A tyrosine on a loop of bS6c, a small ribosomal subunit protein from the Cyanidiaceae, marks one end of the site considered here. From it, the site runs across a β-sheet bearing methionines and leucines to an edge strand and a neighbouring helix. The binder is a 79-residue miniprotein.

Target sequence: MKTQMKKPWIEYELMWLIRPDLNQEEIKKEIEAVMKVLEESRRVQLNGKTTRKLAYKIGKYEEGHYVQMEFDGYGRIVKKLEKYLQVNEKGLRYMILRK

Starting binder sequence: DPNYEPLTFLVPPGQMSVRDAAALARRVAREAGFEDVRVETEEPEEEDEDDPGASYAYVTIRRRRAQRDKMLVLEALGQ

Modelled complex:
């Protein structure tokens, strides 16, 4: 039998915008928390972080910390991440991209 | 095709409908001044009983040039 019995790994990318009032150590802790949420993934990679002015204001904020990560996942892993980011008060926006 | 680059993003249930996400994606692309933009939607797959909630809808933005402004999309469409 050659039936695929487990889900294939899919390449995802997280774009995450964090409140500008967090310092670099706080940003690092938030990145580490996301890595913990993604512990089931076979691959998690921080691609970069940078502070930038926003093209669209979000509430009163005119800037934010952009964090870009890549990870391999499937439905359960993506669900865990999405739920965590949705309730994380330090985040302004997130978007999960499928590669 | 090196002249067209996809940007495929997940649409969480309950945050924004796929139709609304696609409409906003078209508006964002137009405001950025791109012509010949294509927006495609993917309906979620049937839920897997072993991994409920695993299926998501997706929206794919394709544009004529390989220029992506993920930050603009994130700011406008992100959750």
């Amino acid at each position: 039998m050659k039936t695929q019995m487990k889900k294939p790994w899919i390449e995802y990318e997280l774009m995450w915008l964090i409140r500008p009032d967090l310092n670099q150590e706080e940003i690092k802790k938030e990145i580490e928390a996301v890595m913990k949420v993604l512990e089931e993934s076979r691959r998690v990679q921080l691609n970069g972080k940078t502070t930038r002015k926003l093209a669209y204001k979000i509430g009163k904020y005119e800037e934010g910390h952009y964090v870009q990560m890549e990870f391999d996942g499937y439905g359960r892993i993506v669900k865990k991440l999405e739920k965590y980011l949705q309730v994380n008060e330090k985040g302004l926006r997130y978007m999960i991209l499928r590669k | 095709d090196p002249n067209y680059e996809p940007l495929t993003f997940l649409v969480p249930p309950g945050q924004m409908s796929v139709r609304d996400a696609a409409a906003l994606a078209r508006r964002v692309a137009r405001e950025a001044g791109f012509e010949d933009v294509r927006v495609e939607t993917e309906e979620p797959e049937e839920e897997d009983e072993d991994d409920p909630g695993a299926s998501y809808a997706y929206v794919t933005i394709r544009r004529r040039r390989a220029q992506r402004d993920k930050m603009l999309v994130l700011e406008a469409l992100g959750q």

All structures and effects come from computer prediction, and none is confirmed by experiment.

In the starting design, the first lead, the binder's first strand pairs with the target's Ile96 and Arg98. Its second helix crosses the sheet and reaches the loop tyrosine, the target's Tyr56.

## Variant 1: positions 8, 48 and 75

The model says that aspartate in place of Thr8, tyrosine in place of Asp48 and leucine in place of Glu75 greatly weaken the interface. In the current lead, Thr8 lies against the target's Arg98, and Asp48 forms a salt bridge with its Lys7. Glu75, on the second helix, hydrogen-bonds to the target's Tyr66 and the backbone of its Ala55 and Tyr56. Leucine cannot make those bonds, but the variant has no reliable pose to show which change matters.

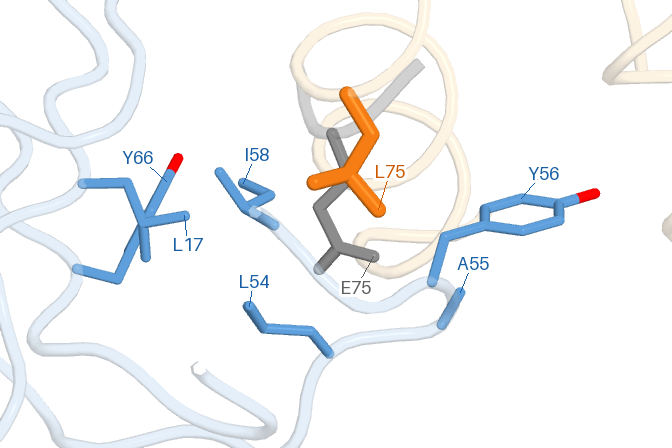
Leucine (orange) in place of the binder's Glu75 (gray), with the target's Ala55, Tyr56 and Tyr66 in blue. Dashes in these pictures mark polar contacts in a single prediction; a bond that most other predictions lack is treated as absent in the text.

## Variant 2: positions 8 and 75

Valine in place of Thr8, with methionine in place of Glu75, seems to hurt predicted binding. The model cannot place this binder with confidence. Valine keeps threonine's shape, whereas methionine gives up a carboxylate suited to accepting bonds from backbone amides, making position 75 the likelier cause.

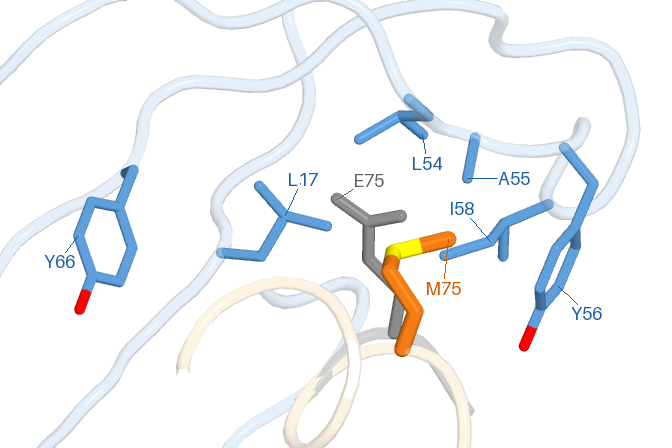
Methionine in place of Glu75, near the target's Ala55, Tyr56 and Tyr66.

## Variant 3: positions 10 and 31

With tyrosine in place of Leu10 and histidine in place of Glu31, modelled binding drops. Leu10, on the pairing strand, rests on the target's Ile96, while Glu31, on the first helix, only grazes the target's Tyr56. A hydroxyl may suit the nonpolar surroundings of position 10 poorly, though no dependable pose confirms this.

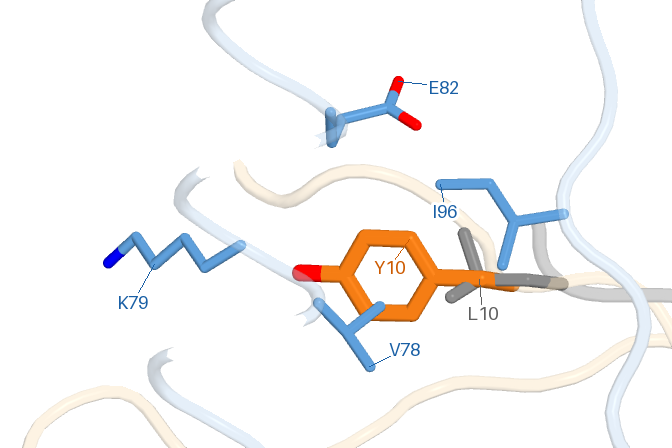
Tyrosine in place of Leu10, near the target's Val78, Glu82 and Ile96.

## Variant 4: positions 9 and 72

Isoleucine in place of Phe9 and methionine in place of Leu72 leave predicted binding about the same. Isoleucine keeps the contact with the target's Met95 and adds its Leu97, so an aromatic ring appears dispensable here. Leu72 only skims the target's Ala55 and Tyr56, and methionine finds no lasting partner. Neither change is kept.

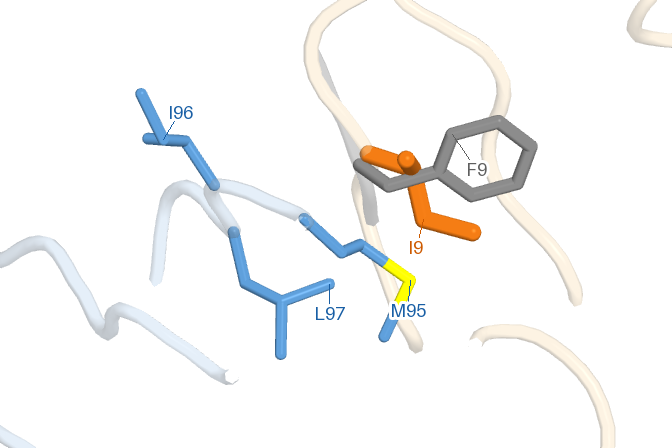
Isoleucine in place of Phe9, beside the target's Met95 and Leu97.

## Variant 5: positions 8 and 42

According to the model, glutamate in place of Thr8 and tyrosine in place of Glu42 weaken the interface severely, leaving no trustworthy pose. Both original residues meet the target's Arg98, Thr8 through packing and backbone pairing, Glu42 through a salt bridge from the second strand. Moving the negative charge to position 8 apparently fails to substitute for that arrangement.

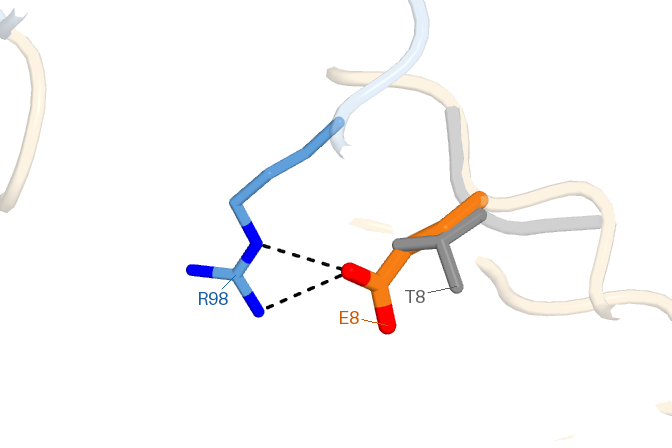
Glutamate in place of Thr8, beside the target's Arg98.

## Variant 6: positions 9 and 71

Leucine in place of Phe9, with phenylalanine in place of Met71, appears to hurt predicted binding badly. Met71 fits against the target's Arg52 and Tyr66, where a rigid ring may be harder to accommodate than a flexible chain. The earlier tolerance of isoleucine at position 9 also points toward position 71, but the pose is too uncertain to tell.

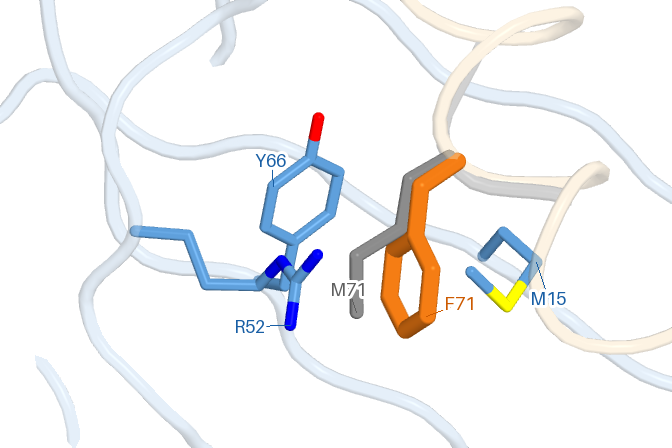
Phenylalanine in place of Met71, near the target's Met15, Arg52 and Tyr66.

## Variant 7: positions 4, 12 and 51

With phenylalanine in place of Tyr4, phenylalanine in place of Pro12 and glycine in place of Asp51, modelled binding rises. Pro12, just beyond the first strand, touches only the target's Glu82. Phenylalanine also reaches its Val78 and Ile96, covering nonpolar surface between helix and sheet, and the binder's Leu10 gains the target's Tyr12, Val78 and Leu97.

Position 4 makes no sustained contact either way. Glycine gives up Asp51's contacts with the target's Lys7, Gly75 and Arg76, and the Asp48 salt bridge also goes. The added packing plausibly outweighs these losses, and all three changes pass into the current lead.

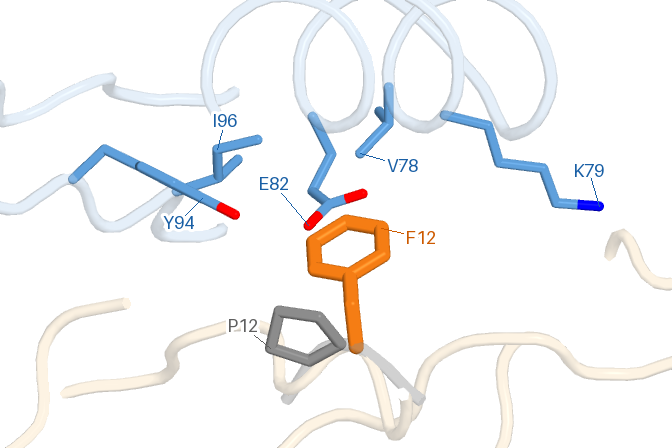
Phenylalanine in place of Pro12, against the target's Val78, Glu82 and Ile96.

## Variant 8: positions 12, 32 and 71

Serine in place of Phe12, arginine in place of Ala32 and isoleucine in place of Met71 sharply weaken predicted binding. No convincing pose emerges. Serine is too small and polar to cover the target's Val78 and Ile96, and branched isoleucine may fit poorly against its Arg52 and Tyr66. Ala32 lies outside the interface.

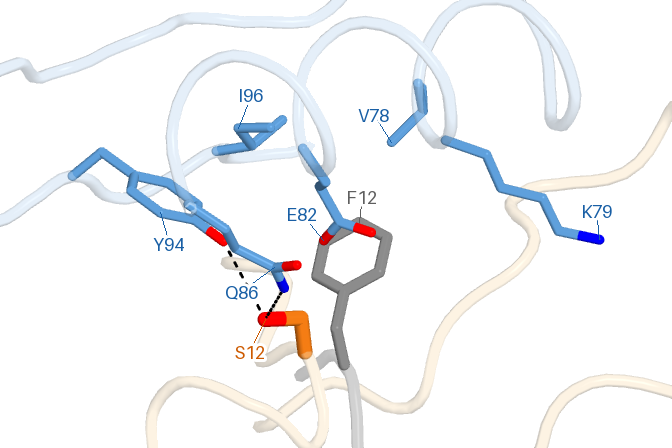
Serine in place of Phe12, near the target's Val78, Glu82 and Ile96.

## Variant 9: positions 12 and 25

The model indicates that aspartate in place of Phe12 and isoleucine in place of Ala25 greatly weaken the interface, and it settles on no pose. Aspartate would remove the ring's packing and bring a like charge toward the target's Glu82. Ala25 has no regular target contact, although a larger residue could disturb the binder's own fold.

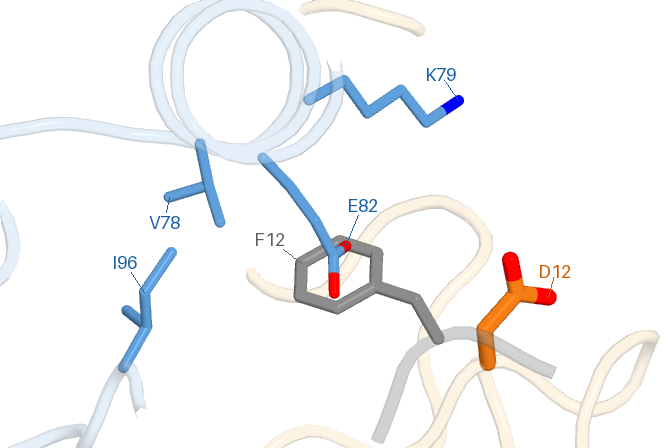
Aspartate in place of Phe12, near the target's Val78, Glu82 and Ile96.

## Variant 10: positions 9 and 76

Glutamine in place of Phe9, with serine in place of Ala76, seems to hurt predicted binding heavily. Phe9 now lies on the target's Met95 and Leu97, and Ala76 on the target's Tyr56. Both changes put polar groups into nonpolar contacts, a plausible reason why no firm pose remains.

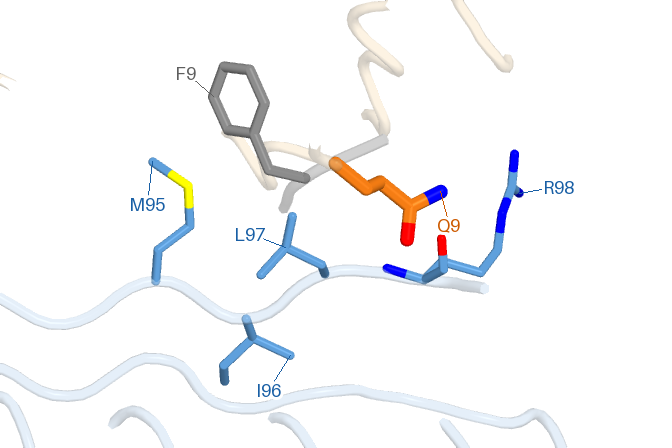
Glutamine in place of Phe9, overlaid on the earlier design's pose beside the target's Met95 and Leu97.

## Variant 11: positions 7 and 10

With isoleucine in place of Leu7 and tyrosine in place of Leu10, modelled binding falls steeply. Leu7 touches the target's Leu97, and Leu10 sits among its Tyr12, Val78, Ile96 and Leu97. Tyrosine at position 10 again accompanies an unreliable pose, though altered branching at position 7 may contribute.

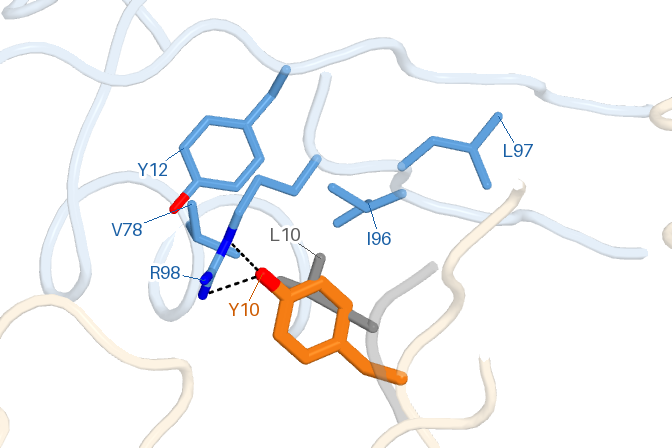
Tyrosine in place of Leu10, among the target's Tyr12, Val78, Ile96 and Leu97.

## Variant 12: positions 10 and 46

Valine in place of Leu10 and methionine in place of Glu46 weaken predicted binding. Valine retains the backbone bond to the target's Ile96 and still touches that residue and Tyr12, but loses Val78 and Leu97, suggesting that it is too short. Loop position 46 loses only a glancing contact with the target's Gly75, and the binder's Lys70 slips off the target's Met15.

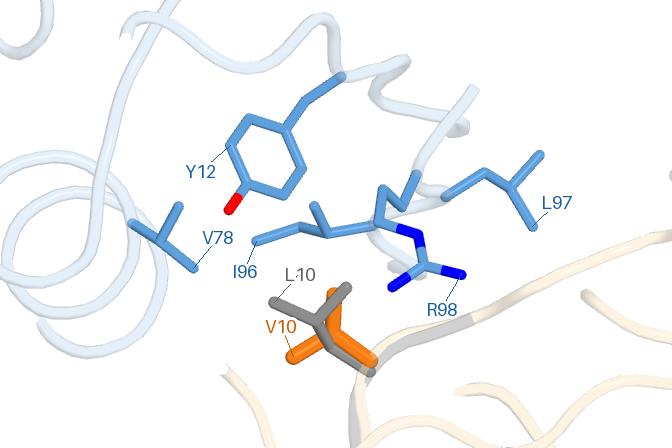
Valine in place of Leu10, near the target's Tyr12, Val78, Ile96 and Leu97.

## Variant 13: positions 10 and 69

The model says that tryptophan in place of Leu10 and histidine in place of Asp69 greatly strengthen the interface. Tryptophan keeps the backbone bond and packs against the target's Tyr12, Val78 and Ile96, though not Leu97, so bulk alone is unlikely to explain the tyrosine variants. Position 69, on the second helix, has no persistent target contact before or after.

Elsewhere, the binder's Val28 now packs against the target's Tyr56, and Glu31 hydrogen-bonds to it. The binder's own Tyr56 shifts from the target's Gly75 and Lys79 to Arg98, which loses its salt bridge with the binder's Glu42. The gain may reflect this broader reseating and cannot be assigned to either change. Both enter the current lead.

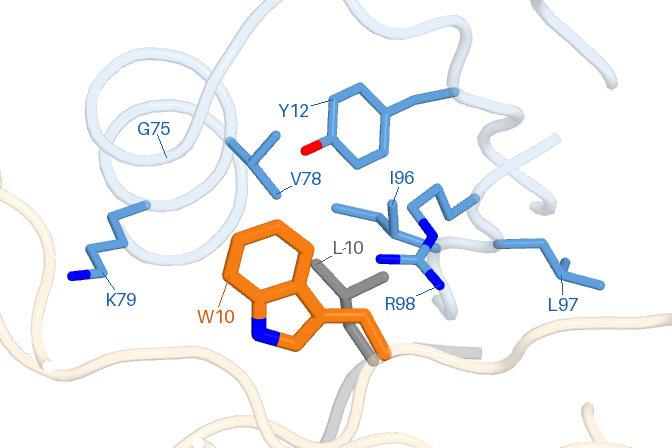
Tryptophan in place of Leu10, against the target's Tyr12, Val78 and Ile96.

## Variant 14: positions 7, 12 and 77

Isoleucine in place of Leu7, tryptophan in place of Phe12 and valine in place of Leu77 appear to hurt predicted binding severely. The pose becomes uncertain. Tryptophan may overfill the space by the target's Val78 and Ile96, while the branched replacements could disturb Leu7's packing on the target's Leu97 or Leu77's backbone bond to its Arg93.

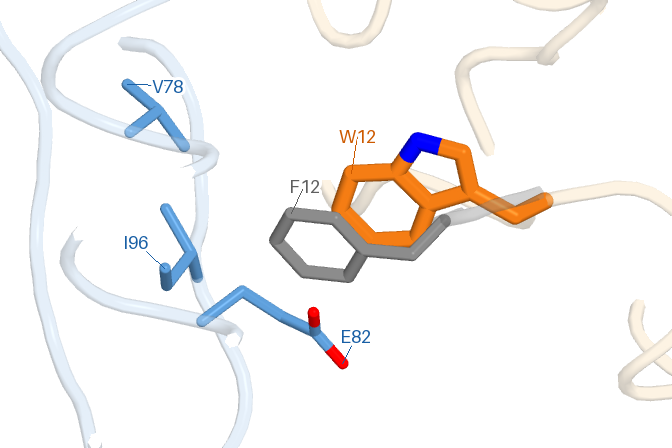
Tryptophan in place of Phe12, overlaid on the earlier design's pose near the target's Val78, Glu82 and Ile96.

## Variant 15: positions 49 and 50

With leucine in place of Glu49 and glutamate in place of Asp50, modelled binding drops. Loop residue Asp50 forms a salt bridge with the target's Lys7, touches its Arg76 and bonds through the backbone to its Lys79. Glutamate keeps the charge yet merely brushes the target's Tyr74, so length may matter. Leucine, at a previously unengaged position, adds only faint contacts.

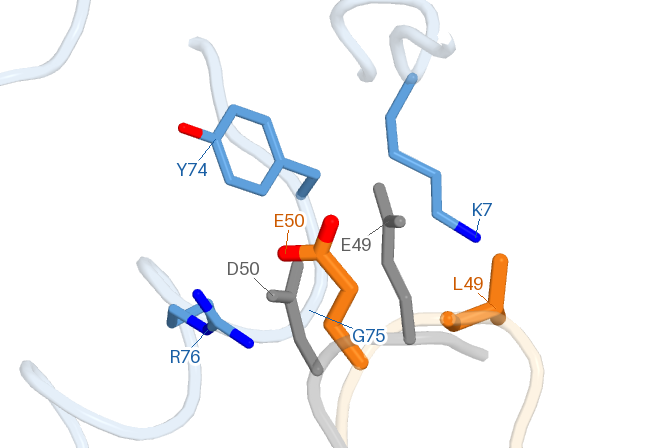
Glutamate in place of Asp50 and leucine in place of Glu49, near the target's Lys7, Tyr74, Gly75 and Arg76.

## Variant 16: positions 28 and 75

Isoleucine in place of Val28 and glutamine in place of Glu75 greatly weaken predicted binding, and no secure pose remains. Glutamine preserves length but swaps a charged oxygen for a hydrogen-bond donor, a poor match for the backbone amides of the target's Ala55 and Tyr56. Isoleucine might also crowd that tyrosine.

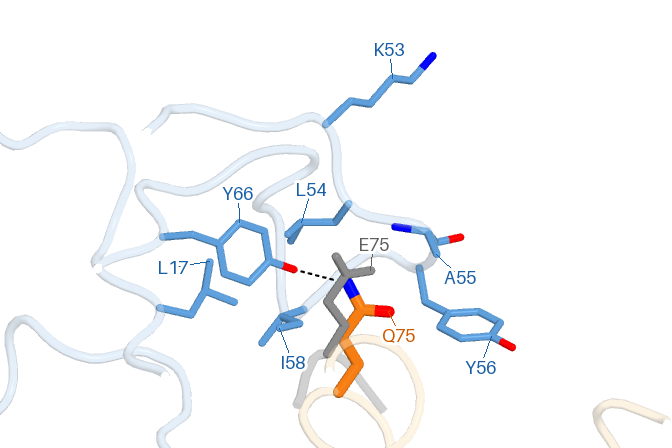
Glutamine in place of Glu75, near the target's Ala55, Tyr56 and Tyr66.

## Variant 17: positions 68, 76 and 79

In the model, isoleucine in place of Arg68, methionine in place of Ala76 and leucine in place of Gln79 weaken the interface sharply. Removing Arg68 should ease repulsion from the target's Arg52. However, methionine may be too large against the target's Tyr56, and leucine cannot reproduce Gln79's hydrogen bond to the backbone of its Lys57. Without a credible pose, these explanations remain tentative.

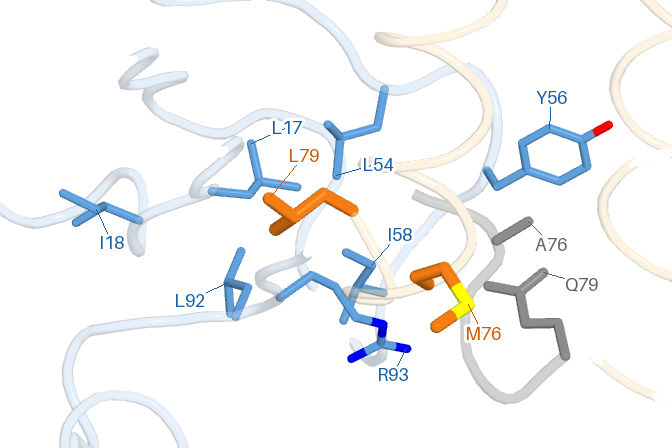
Leucine in place of Gln79 and methionine in place of Ala76, overlaid on the earlier design's pose near the target's Tyr56, Ile58 and Arg93.

## Variant 18: positions 10 and 60

Leucine in place of Trp10, with valine in place of Thr60, seems to help predicted binding. Leucine keeps the target's Tyr12 and Ile96 and trades its Val78 for Leu97 and Arg98, while the binder's Pro52 takes up the Val78 contact. Position 60, on the third strand, stays clear of the target, so any effect there is probably indirect. Tryptophan thus appears unnecessary for keeping the earlier gain. Both changes are retained.

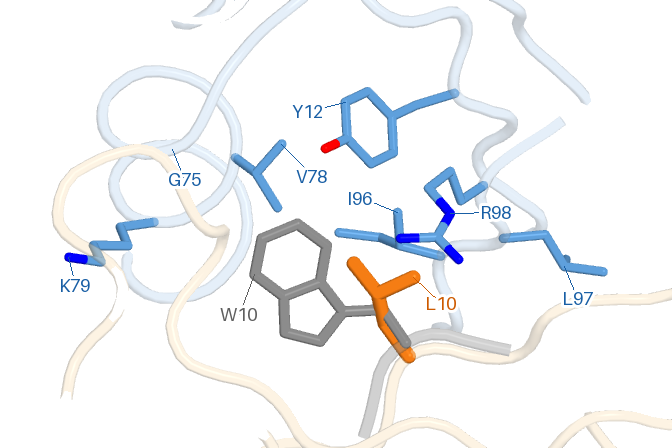
Leucine in place of Trp10, among the target's Tyr12, Ile96, Leu97 and Arg98.

## What the predictions favor

Variant 18 is the best design overall, with a confidently modelled interface and predicted binding far above that of the start. It differs from the start by Phe4, Phe12, Gly51, Val60 and His69, of which only Phe12 steadily contacts the target.

Final binder sequence: DPNFEPLTFLVFPGQMSVRDAAALARRVAREAGFEDVRVETEEPEEEDEDGPGASYAYVVIRRRRAQRHKMLVLEALGQ

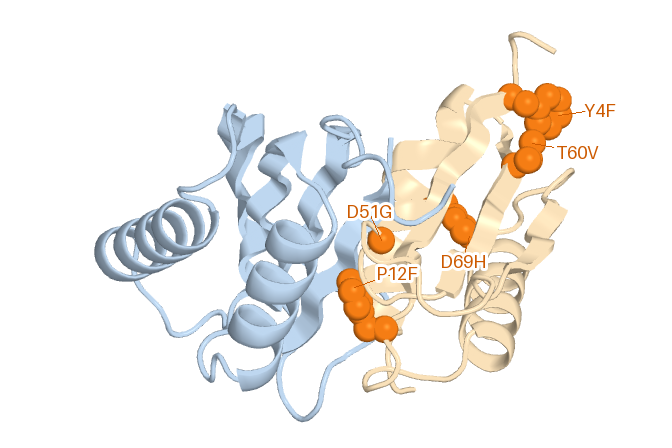
The final complex, with the target in pale blue, the binder in pale orange and side chains that differ from the start as orange spheres.

The predictions favor a binder strand that pairs with the target's Ile96 and Arg98 through positions 8 and 10, with leucine at 7 and threonine at 8. Position 9 suits phenylalanine or isoleucine over the target's Met95 and Leu97, position 10 suits leucine or tryptophan, and position 12 suits phenylalanine against the target's Val78 and Ile96.

On the second helix, they favor flexible methionine at 71, a small alanine at 76 and glutamate at 75, whose carboxylate bonds to the target's loop backbone and Tyr66. The binder's Leu74, never varied, lies across the target's sheet, while Val28 and Glu31 meet the target's Tyr56.

Since every variant combines changes, the cautions are inferences. The predictions argue against replacing Glu75, against acids at 8, glutamine at 9, tyrosine or valine at 10, small polar residues or tryptophan at 12, rigid or branched residues at 71, and lengthening Asp50.